Nanobody mutations at a helical surface of a bacterial transcriptional regulator

The surface covered by the nanobody was a largely helical stretch in the C-terminal half of a bacterial transcriptional regulator, where aliphatic side chains were interspersed with lysines and glutamates. All structures and outcomes were computed, and any verdict on binding describes a predicted interface that no experiment has checked.

Target sequence: MKDIDTKKSSITRLRKIEGQIKGIQRMVEEDKYCADILTQIVAAKSALNKVGGIILENYTKNCIKKDIIEGKDSEEAIQNLINIIIKYNN

Starting nanobody sequence: QVQLVESGGGLVQAGGSLRLSCAASESGFIILRMGWFRQAPGPEREFVATINSDDGTTYYRNSVKGRFTISRDNAKNTVYLQMNNMKPEDTAVYYCAAVARTLIGPIRIEVYWGQGTQVTVSS

Modelled complex:
């Protein structure tokens, strides 16, 4: 249930971000004002960070068990989680 | 904010036992997972044990399985690390860690660390 909801929400948000990226491409192609292009880049960056937060929460809660079942040891899985969280917030 | 306060460290003879405690206080966050890491003289903190706050599932570093037990007080945001049959190799600064998400607003996932408590195992 929760994994399915996270998947659907993430895909929906990513599709919207895809549209935002395509819009930015058109602005660059049409030589739109640089500040306007950067404003749209900031919006897309923010939207992608939100998707990342949703996925990372699910990973923290639910996906570590899969990693261990698929052969990663507990130390590797947990250290990877910590490293990903630190990288993602930077 | 999440604040973590460790206690229970000290000096113990090889084969002995210690119990570490970590009390968590949070404002505006929900703790998803807690755990213990340790750092001996060397470059990196190493994972020791973790517990999922939702279902209580635990995982351990292989070298401590059967000797260390992580547990949680269900009524409190407090985790414990019971360390039995301790070895000189267990000597390190032990850090409590928590992975937490924001309670309201945009989702942020963060790692919080305590200040550490020294554990020394003498032969």
């Amino acid at each position: 249930m929760k994994d399915i909801d996270t998947k659907k929400s993430s895909i929906t948000r990513l599709r919207k971000i895809e549209g935002q990226i395509k819009g930015i491409q058109r602005m660059v192609e049409e030589d739109k004002y640089c500040a306007d292009i950067l404003t749209q880049i900031v919006a897309a960056k923010s939207a992608l960070n939100k998707v990342g937060g949703i996925i990372l929460e699910n990973y923290t809660k639910n996906c570590i068990k899969k990693d261990i079942i698929e052969g990663k040891d507990s130390e590797e899985a947990i250290q990877n989680l910590i490293n990903i969280i630190i990288k993602y917030n930077n | 904010q999440v604040q973590l306060v460790e206690s229970g460290g000290g000096l113990v003879q090889a084969g002995g036992s210690l119990r570490l405690s970590c009390a968590a206080s949070e404002s505006g966050f929900i703790i998803l997972r807690m755990g213990w890491f340790r750092q001996a003289p060397g470059p990196e903190r190493e994972f020791v044990a973790t517990i999922n706050s939702d279902d209580g599932t635990t995982y351990y570093r292989n070298s401590v399985k059967g000797r260390f037990t992580i547990s949680r007080d269900n009524a409190k945001n407090t985790v414990y690390l019971q360390m039995n049959n301790m070895k000189p190799e267990d000597t390190a600064v032990y850090y409590c860690a928590a992975v937490a998400r924001t309670l309201i607003g945009p989702i942020r996932i963060e790692v919080y660390w305590g200040q550490g408590t020294q554990v020394t195992v003498s032969s």

Residues were numbered sequentially along each chain, without an antibody numbering scheme. Each step mutated the incumbent, the best design up to that point, and was compared with it. The starting nanobody was the first incumbent and could not be placed reliably on the target.

Step 1. Ile107→Lys, in CDR3, left the score essentially unchanged. The model found no dependable binding position with either side chain, so there were no contacts to compare. The starting design remained the incumbent.

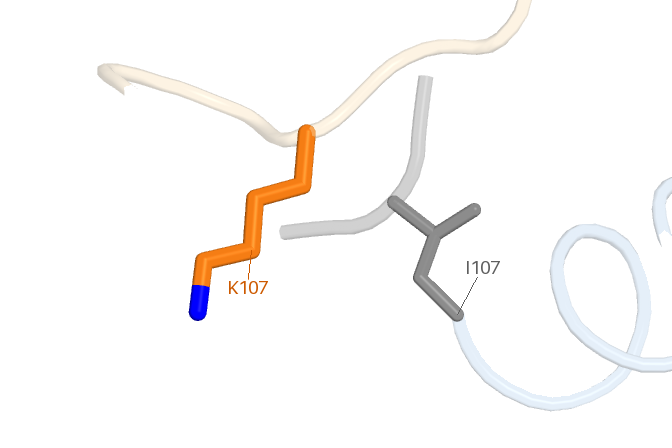
Ile107→Lys, with the old binder overlaid on the new pose, the old side chain gray and the new one orange; target residues, blue in close-ups, were too distant to be drawn. The close-ups each come from a single predicted structure, whose polar contacts are dashed; the text goes by what most predictions agree on, which may be fewer bonds.

Step 2. With Ile107→Tyr, the modelled interface improved. The nanobody now had a defined position, with Tyr107 lying against target Lys50, Gly53 and Ile54 and hydrogen-bonding to Glu57. A glycine leaves a helix face exposed, and a ring may have covered this shallow patch better than isoleucine or lysine could. The variant became the incumbent.

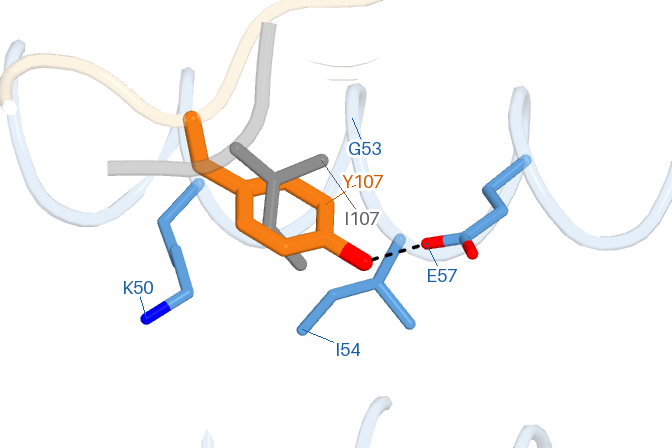
Ile107→Tyr with target Lys50, Gly53, Ile54 and Glu57.

Step 3. Asn52→Phe in CDR2, together with Ile109→Val in CDR3, gave a design that was superior by the score. Asn52 had hydrogen-bonded to the backbone of target Lys61, whereas Phe52 rested against Ile64 and Lys65, plausibly burying more nonpolar surface. Val109 kept the contacts with target Leu56 and Glu57 and the backbone hydrogen bond to Asn89, but exchanged Ile85 for Gly53. Elsewhere, binder Arg33 reached Thr60, Phe37 reached Ile82 and the Phe47 backbone bonded to Gln79, while binder Thr50 lost Ile78. Both mutations were carried forward, although their contributions could not be separated.

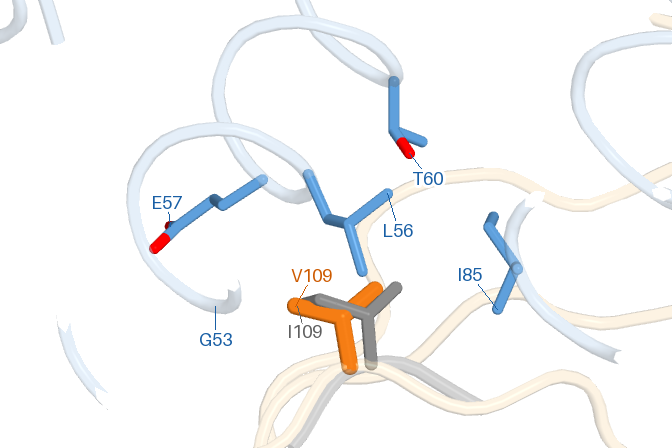
Ile109→Val with target Gly53, Leu56, Glu57, Thr60 and Ile85.

Step 4. The CDR3 pair Val99→Ile and Val111→Phe made the modelled interface deteriorate sharply. Ile99 added target Leu81 to the existing Thr60 and Ile85 contacts. Val111 had sat among target Ile82, Ile85 and Ile86, but Phe111 retained only Ile82. Binder Leu32 also lost Lys61, and the backbones of binder Arg45 and Phe47 lost their hydrogen bonds to Gln79. The ring may have been too bulky for the isoleucine cluster, though it was not tested alone. Neither mutation was kept.

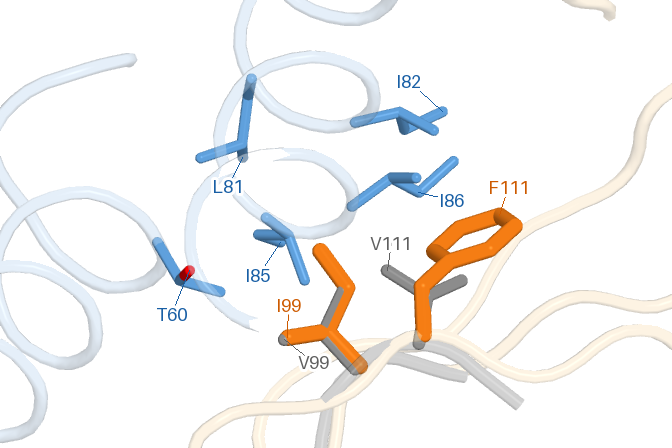
Val99→Ile and Val111→Phe with target Thr60, Leu81, Ile82, Ile85 and Ile86.

Step 5. When Val99→Ile was combined with Arg33→Met in CDR1, the modelled interface improved. Ile99 extended the valine's contacts to target Leu81 and Ile82, consistent with fuller occupation of a hydrophobic patch. Arg33 had leaned on target Thr60 and hydrogen-bonded to its backbone, whereas Met33 only grazed Thr60 and Ile82. Binder Phe52 gained Thr60 and Ile78, and binder Thr50 regained Ile78 as Tyr59 lost it. Both mutations entered the incumbent, with neither isolated as the cause. Since Ile99 was acceptable here, Phe111 became the likelier culprit in step 4.

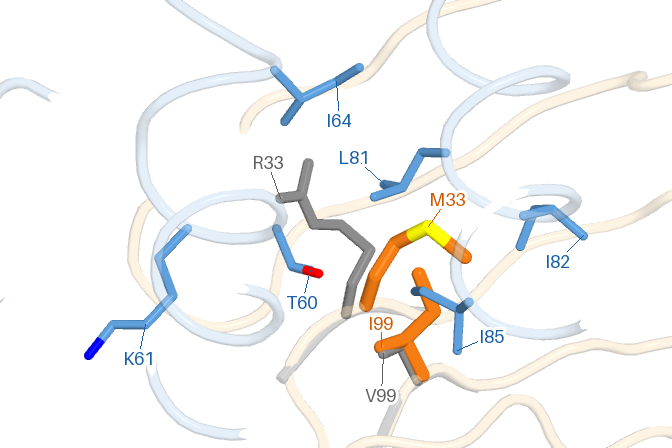
Val99→Ile and Arg33→Met with target Thr60, Lys61, Ile64, Leu81, Ile82 and Ile85.

Step 6. Tyr59→Glu in CDR2 with Val111→Ala proved inferior by the score. Glu59 still touched target Ile68 and Ser74 and formed a hydrogen bond to the serine, but it lost the tyrosine's contact with Lys65. Ala111 merely brushed Ile82 and Ile85 and no longer reached Ile86, while binder Phe52 lost Thr60. Either mutation could have been responsible, as both removed nonpolar surface. The incumbent was retained.

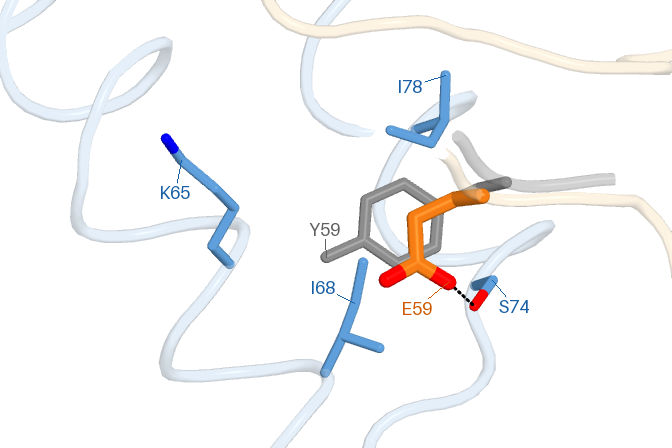
Tyr59→Glu with target Lys65, Ile68, Ser74 and Ile78.

Step 7. The modelled interface deteriorated after Leu32→Gly in CDR1. Leucine had spanned target Glu57, Thr60 and Lys61, and glycine made no persistent contact. The carbon portions of these polar side chains apparently offered a useful packing surface, although added loop flexibility may also have mattered. Leu32 was kept.

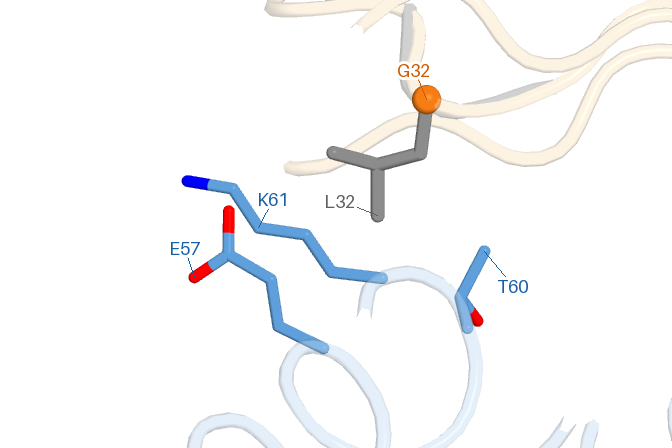
Leu32→Gly with target Glu57, Thr60 and Lys61.

Step 8. Tyr107→Pro scored about level with the incumbent. Proline lay against target Gly53, Ile54 and Glu57 but gave up the Lys50 contact and the hydrogen bond. Binder Pro106 picked up target Arg13 and Lys50, and Val109 gained Ile85, which may have compensated. The tyrosine hydroxyl thus appeared dispensable in this background, where a smaller ring served equally well. With no clear gain, Tyr107 stayed.

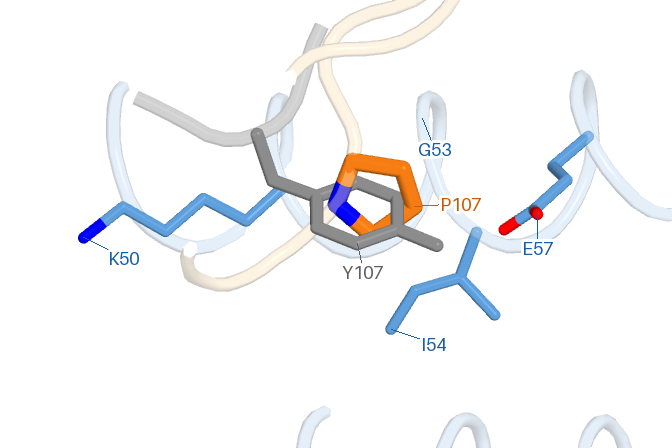
Tyr107→Pro with target Lys50, Gly53, Ile54 and Glu57.

Step 9. Leu32→Val with Arg101→Phe in CDR3 was far inferior by the score. The nanobody could no longer be positioned reliably, so no new contacts could be assigned. In the incumbent, Leu32 covered target Glu57, Thr60 and Lys61, and Arg101 lay along Glu57 and formed a salt bridge with it. Shortening one side chain while removing the other's charge may have undermined the same patch twice. The pair was discarded.

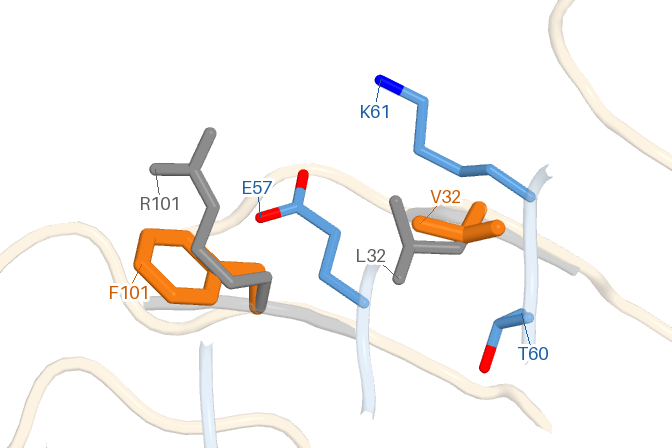
Leu32→Val and Arg101→Phe, overlaid on the earlier design's pose, with target Glu57, Thr60 and Lys61.

Step 10. Two CDR2 mutations, Phe52→Tyr and Asp54→Pro, caused the modelled interface to deteriorate. Tyr52 preserved the contacts with target Thr60, Lys65 and Ile78 but lost Ile64. Asp54 had formed a salt bridge with Lys65, whereas Pro54 had no lasting contact. The lost charge pair, a constrained loop or a hydroxyl in nonpolar surroundings could each have contributed. Neither mutation was adopted.

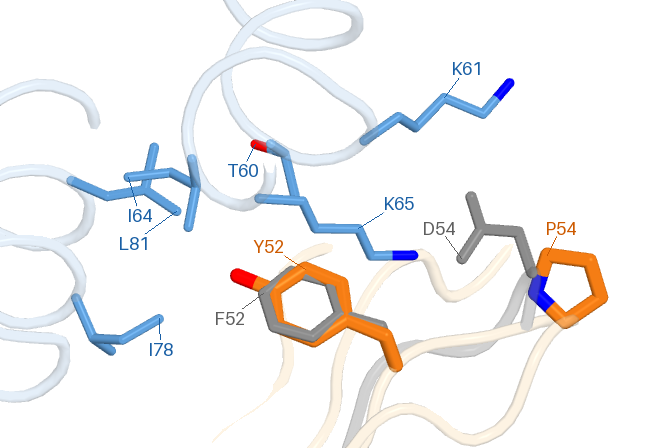
Phe52→Tyr and Asp54→Pro with target Thr60, Lys61, Ile64, Lys65, Ile78 and Leu81.

Step 11. Leu32→Asp was inferior by the score. Aspartate kept the contact with target Lys61 but lost Glu57 and Thr60, and binder Arg101 came close to the similarly charged Lys61. As with glycine, the result suggested that this position needed leucine's nonpolar reach, which an acid beside the lysine did not replace. The incumbent stood.

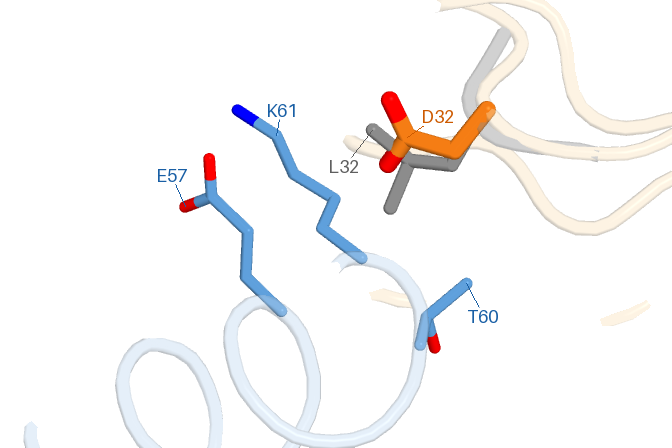
Leu32→Asp with target Glu57, Thr60 and Lys61.

Step 12. Tyr59→Met made no appreciable difference to the score. Methionine maintained the contacts with target Lys65 and Ile68 and traded Ser74 for Ile78. Binder Phe47 settled against Ser74 and Gln79 but lost its backbone hydrogen bond to the latter, and binder Glu46 approached the likewise negative Glu75. Gains and losses seemed to cancel, and an aromatic ring appeared unnecessary here. Tyr59 was retained.

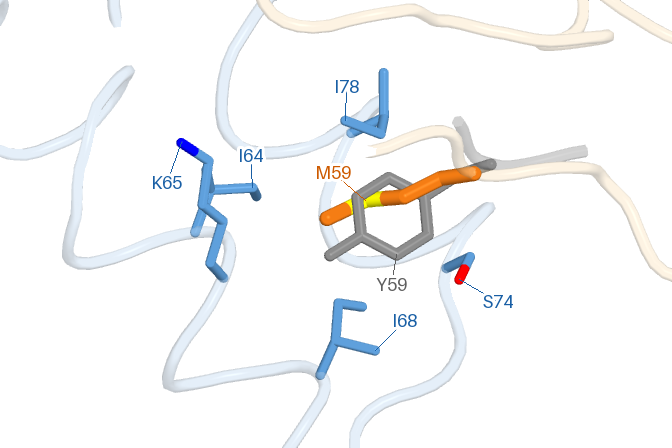
Tyr59→Met with target Ile64, Lys65, Ile68, Ser74 and Ile78.

Step 13. On introducing Phe52→Pro, the modelled interface deteriorated. Phenylalanine had bridged target Thr60, Ile64, Lys65 and Ile78, and proline held none of these contacts. Binder Met33 engaged Thr60 and Ile78, but this did not make up the deficit. This single mutation supported a role for a large nonpolar side chain, although proline may also have distorted the backbone. Phe52 was kept.

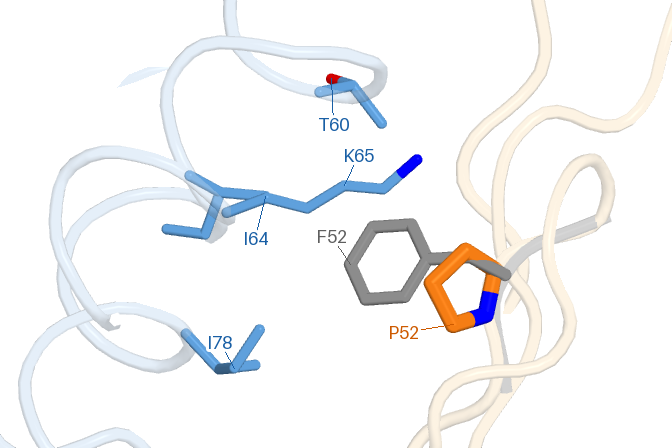
Phe52→Pro with target Thr60, Ile64, Lys65 and Ile78.

Step 14. Met33→Asp with Phe52→Gln yielded a design inferior by the score. Asp33 barely reached target Thr60 and lost methionine's faint contact with Ile82. Gln52 replaced the ring's packing with hydrogen bonds to Lys65 and the Thr60 backbone. Binder Thr50 lost Ile78, while the Tyr60 backbone bonded to target Ser74 and Val109 gained Ile85. The new bonds apparently did not repay the loss of nonpolar contact or the cost of a charge near this patch. Both mutations were rejected.

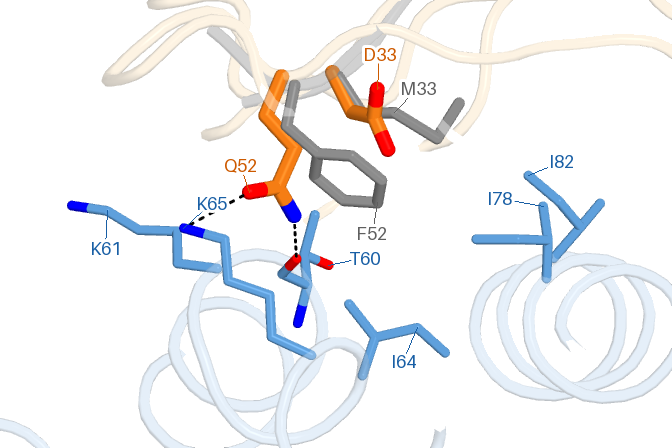
Phe52→Gln and Met33→Asp with target Thr60, Lys61, Ile64, Lys65, Ile78 and Ile82.

Step 15. The score was about the same after Tyr59→Phe. The ring remained against target Lys65 and Ile68 but lost Ser74, which binder Phe47 took up while giving up its backbone bond to Gln79. Val109 gained Ile85, whereas Phe52 lost Ile78 and Val111 lost Ile86. As with methionine, preserving contact with Lys65 and Ile68 seemed sufficient. The incumbent was unchanged.

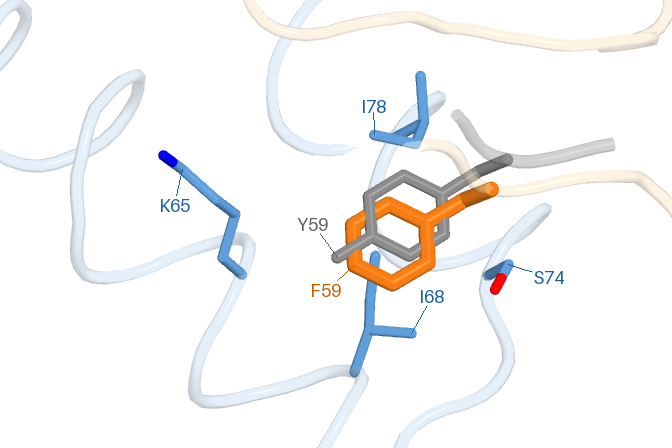
Tyr59→Phe with target Lys65, Ile68, Ser74 and Ile78.

Step 16. Arg101→Ile and Glu110→Gly, both in CDR3, led the modelled interface to deteriorate. Ile101 still touched target Glu57 but could not form the salt bridge. Position 110 only skimmed Ile85 and Asn89, before and after. Binder Phe47 gained packing against Gln79 and Arg108 against Asn89, but the backbone bonds from Arg45 and Phe47 to Gln79 disappeared, as did the contact of binder Trp113 with Ile82. The missing salt bridge was a plausible cause, though glycine may have loosened the loop. The pair was not kept.

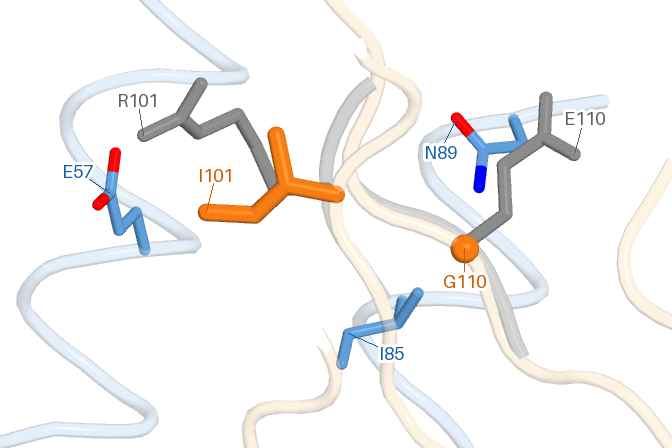
Arg101→Ile and Glu110→Gly with target Glu57, Ile85 and Asn89.

Step 17. The combination of Ile99→Val and Arg101→Gly was inferior by the score. Val99 kept target Thr60 and Ile85 but relinquished Leu81 and Ile82. Gly101 lost both the packing and the salt bridge with Glu57, and binder Tyr107 lost Ile54. Hydrophobic and ionic contacts were removed together, so the cost could not be apportioned. The incumbent was retained.

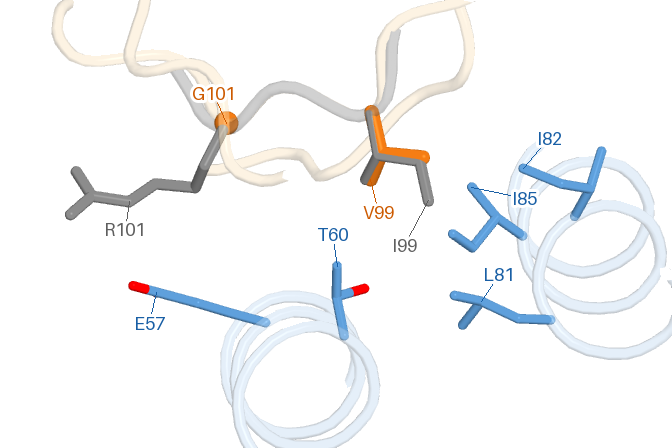
Ile99→Val and Arg101→Gly with target Glu57, Thr60, Leu81, Ile82 and Ile85.

The best design overall came from step 5 and carried Arg33→Met, Asn52→Phe, Val99→Ile, Ile107→Tyr and Ile109→Val. It was far superior to the start by the score, and its interface was predicted with confidence.

Final nanobody sequence: QVQLVESGGGLVQAGGSLRLSCAASESGFIILMMGWFRQAPGPEREFVATIFSDDGTTYYRNSVKGRFTISRDNAKNTVYLQMNNMKPEDTAVYYCAAIARTLIGPYRVEVYWGQGTQVTVSS

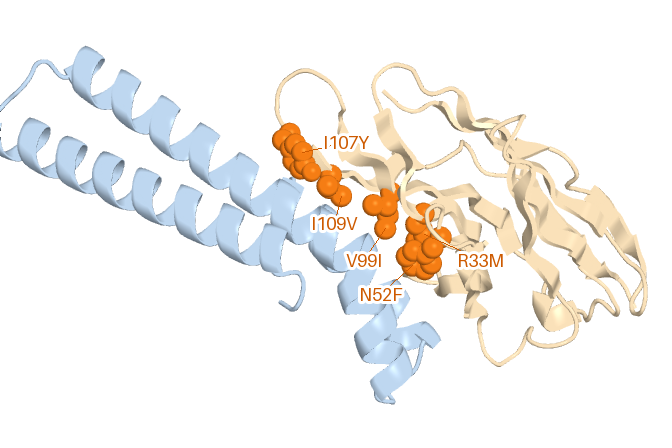
The final complex, with the target pale blue, the binder pale orange and the side chains that differ from the start as orange spheres.

The predictions favored nonpolar side chains of well-matched size along the target's helices. Binder Leu32 covered Glu57, Thr60 and Lys61, and Phe52 bridged Thr60, Ile64, Lys65 and Ile78; single mutations supported both. Ile99 and Val111, aided by framework Phe37 and Trp113, covered the patch formed by target Leu81, Ile82, Ile85 and Ile86, while Val109 lay over Gly53 and Leu56. A ring suited position 107, beside target Gly53 and Ile54, with proline matching tyrosine once the interface was established. Position 59 accepted tyrosine, phenylalanine or methionine against Lys65 and Ile68.

The favored design also paired complementary charges: binder Arg101 with target Glu57, Asp54 and Asp55 with Lys65, and Arg61 with Glu75. Its backbone hydrogen-bonded to target Glu75, Gln79 and Asn89. The predictions argued against glycine or aspartate at position 32 and proline at 52. On the weaker evidence of paired mutations, they also disfavored polar replacements at 33 and 52, a much larger or smaller side chain at 111, and removal of the charge at 54 or 101.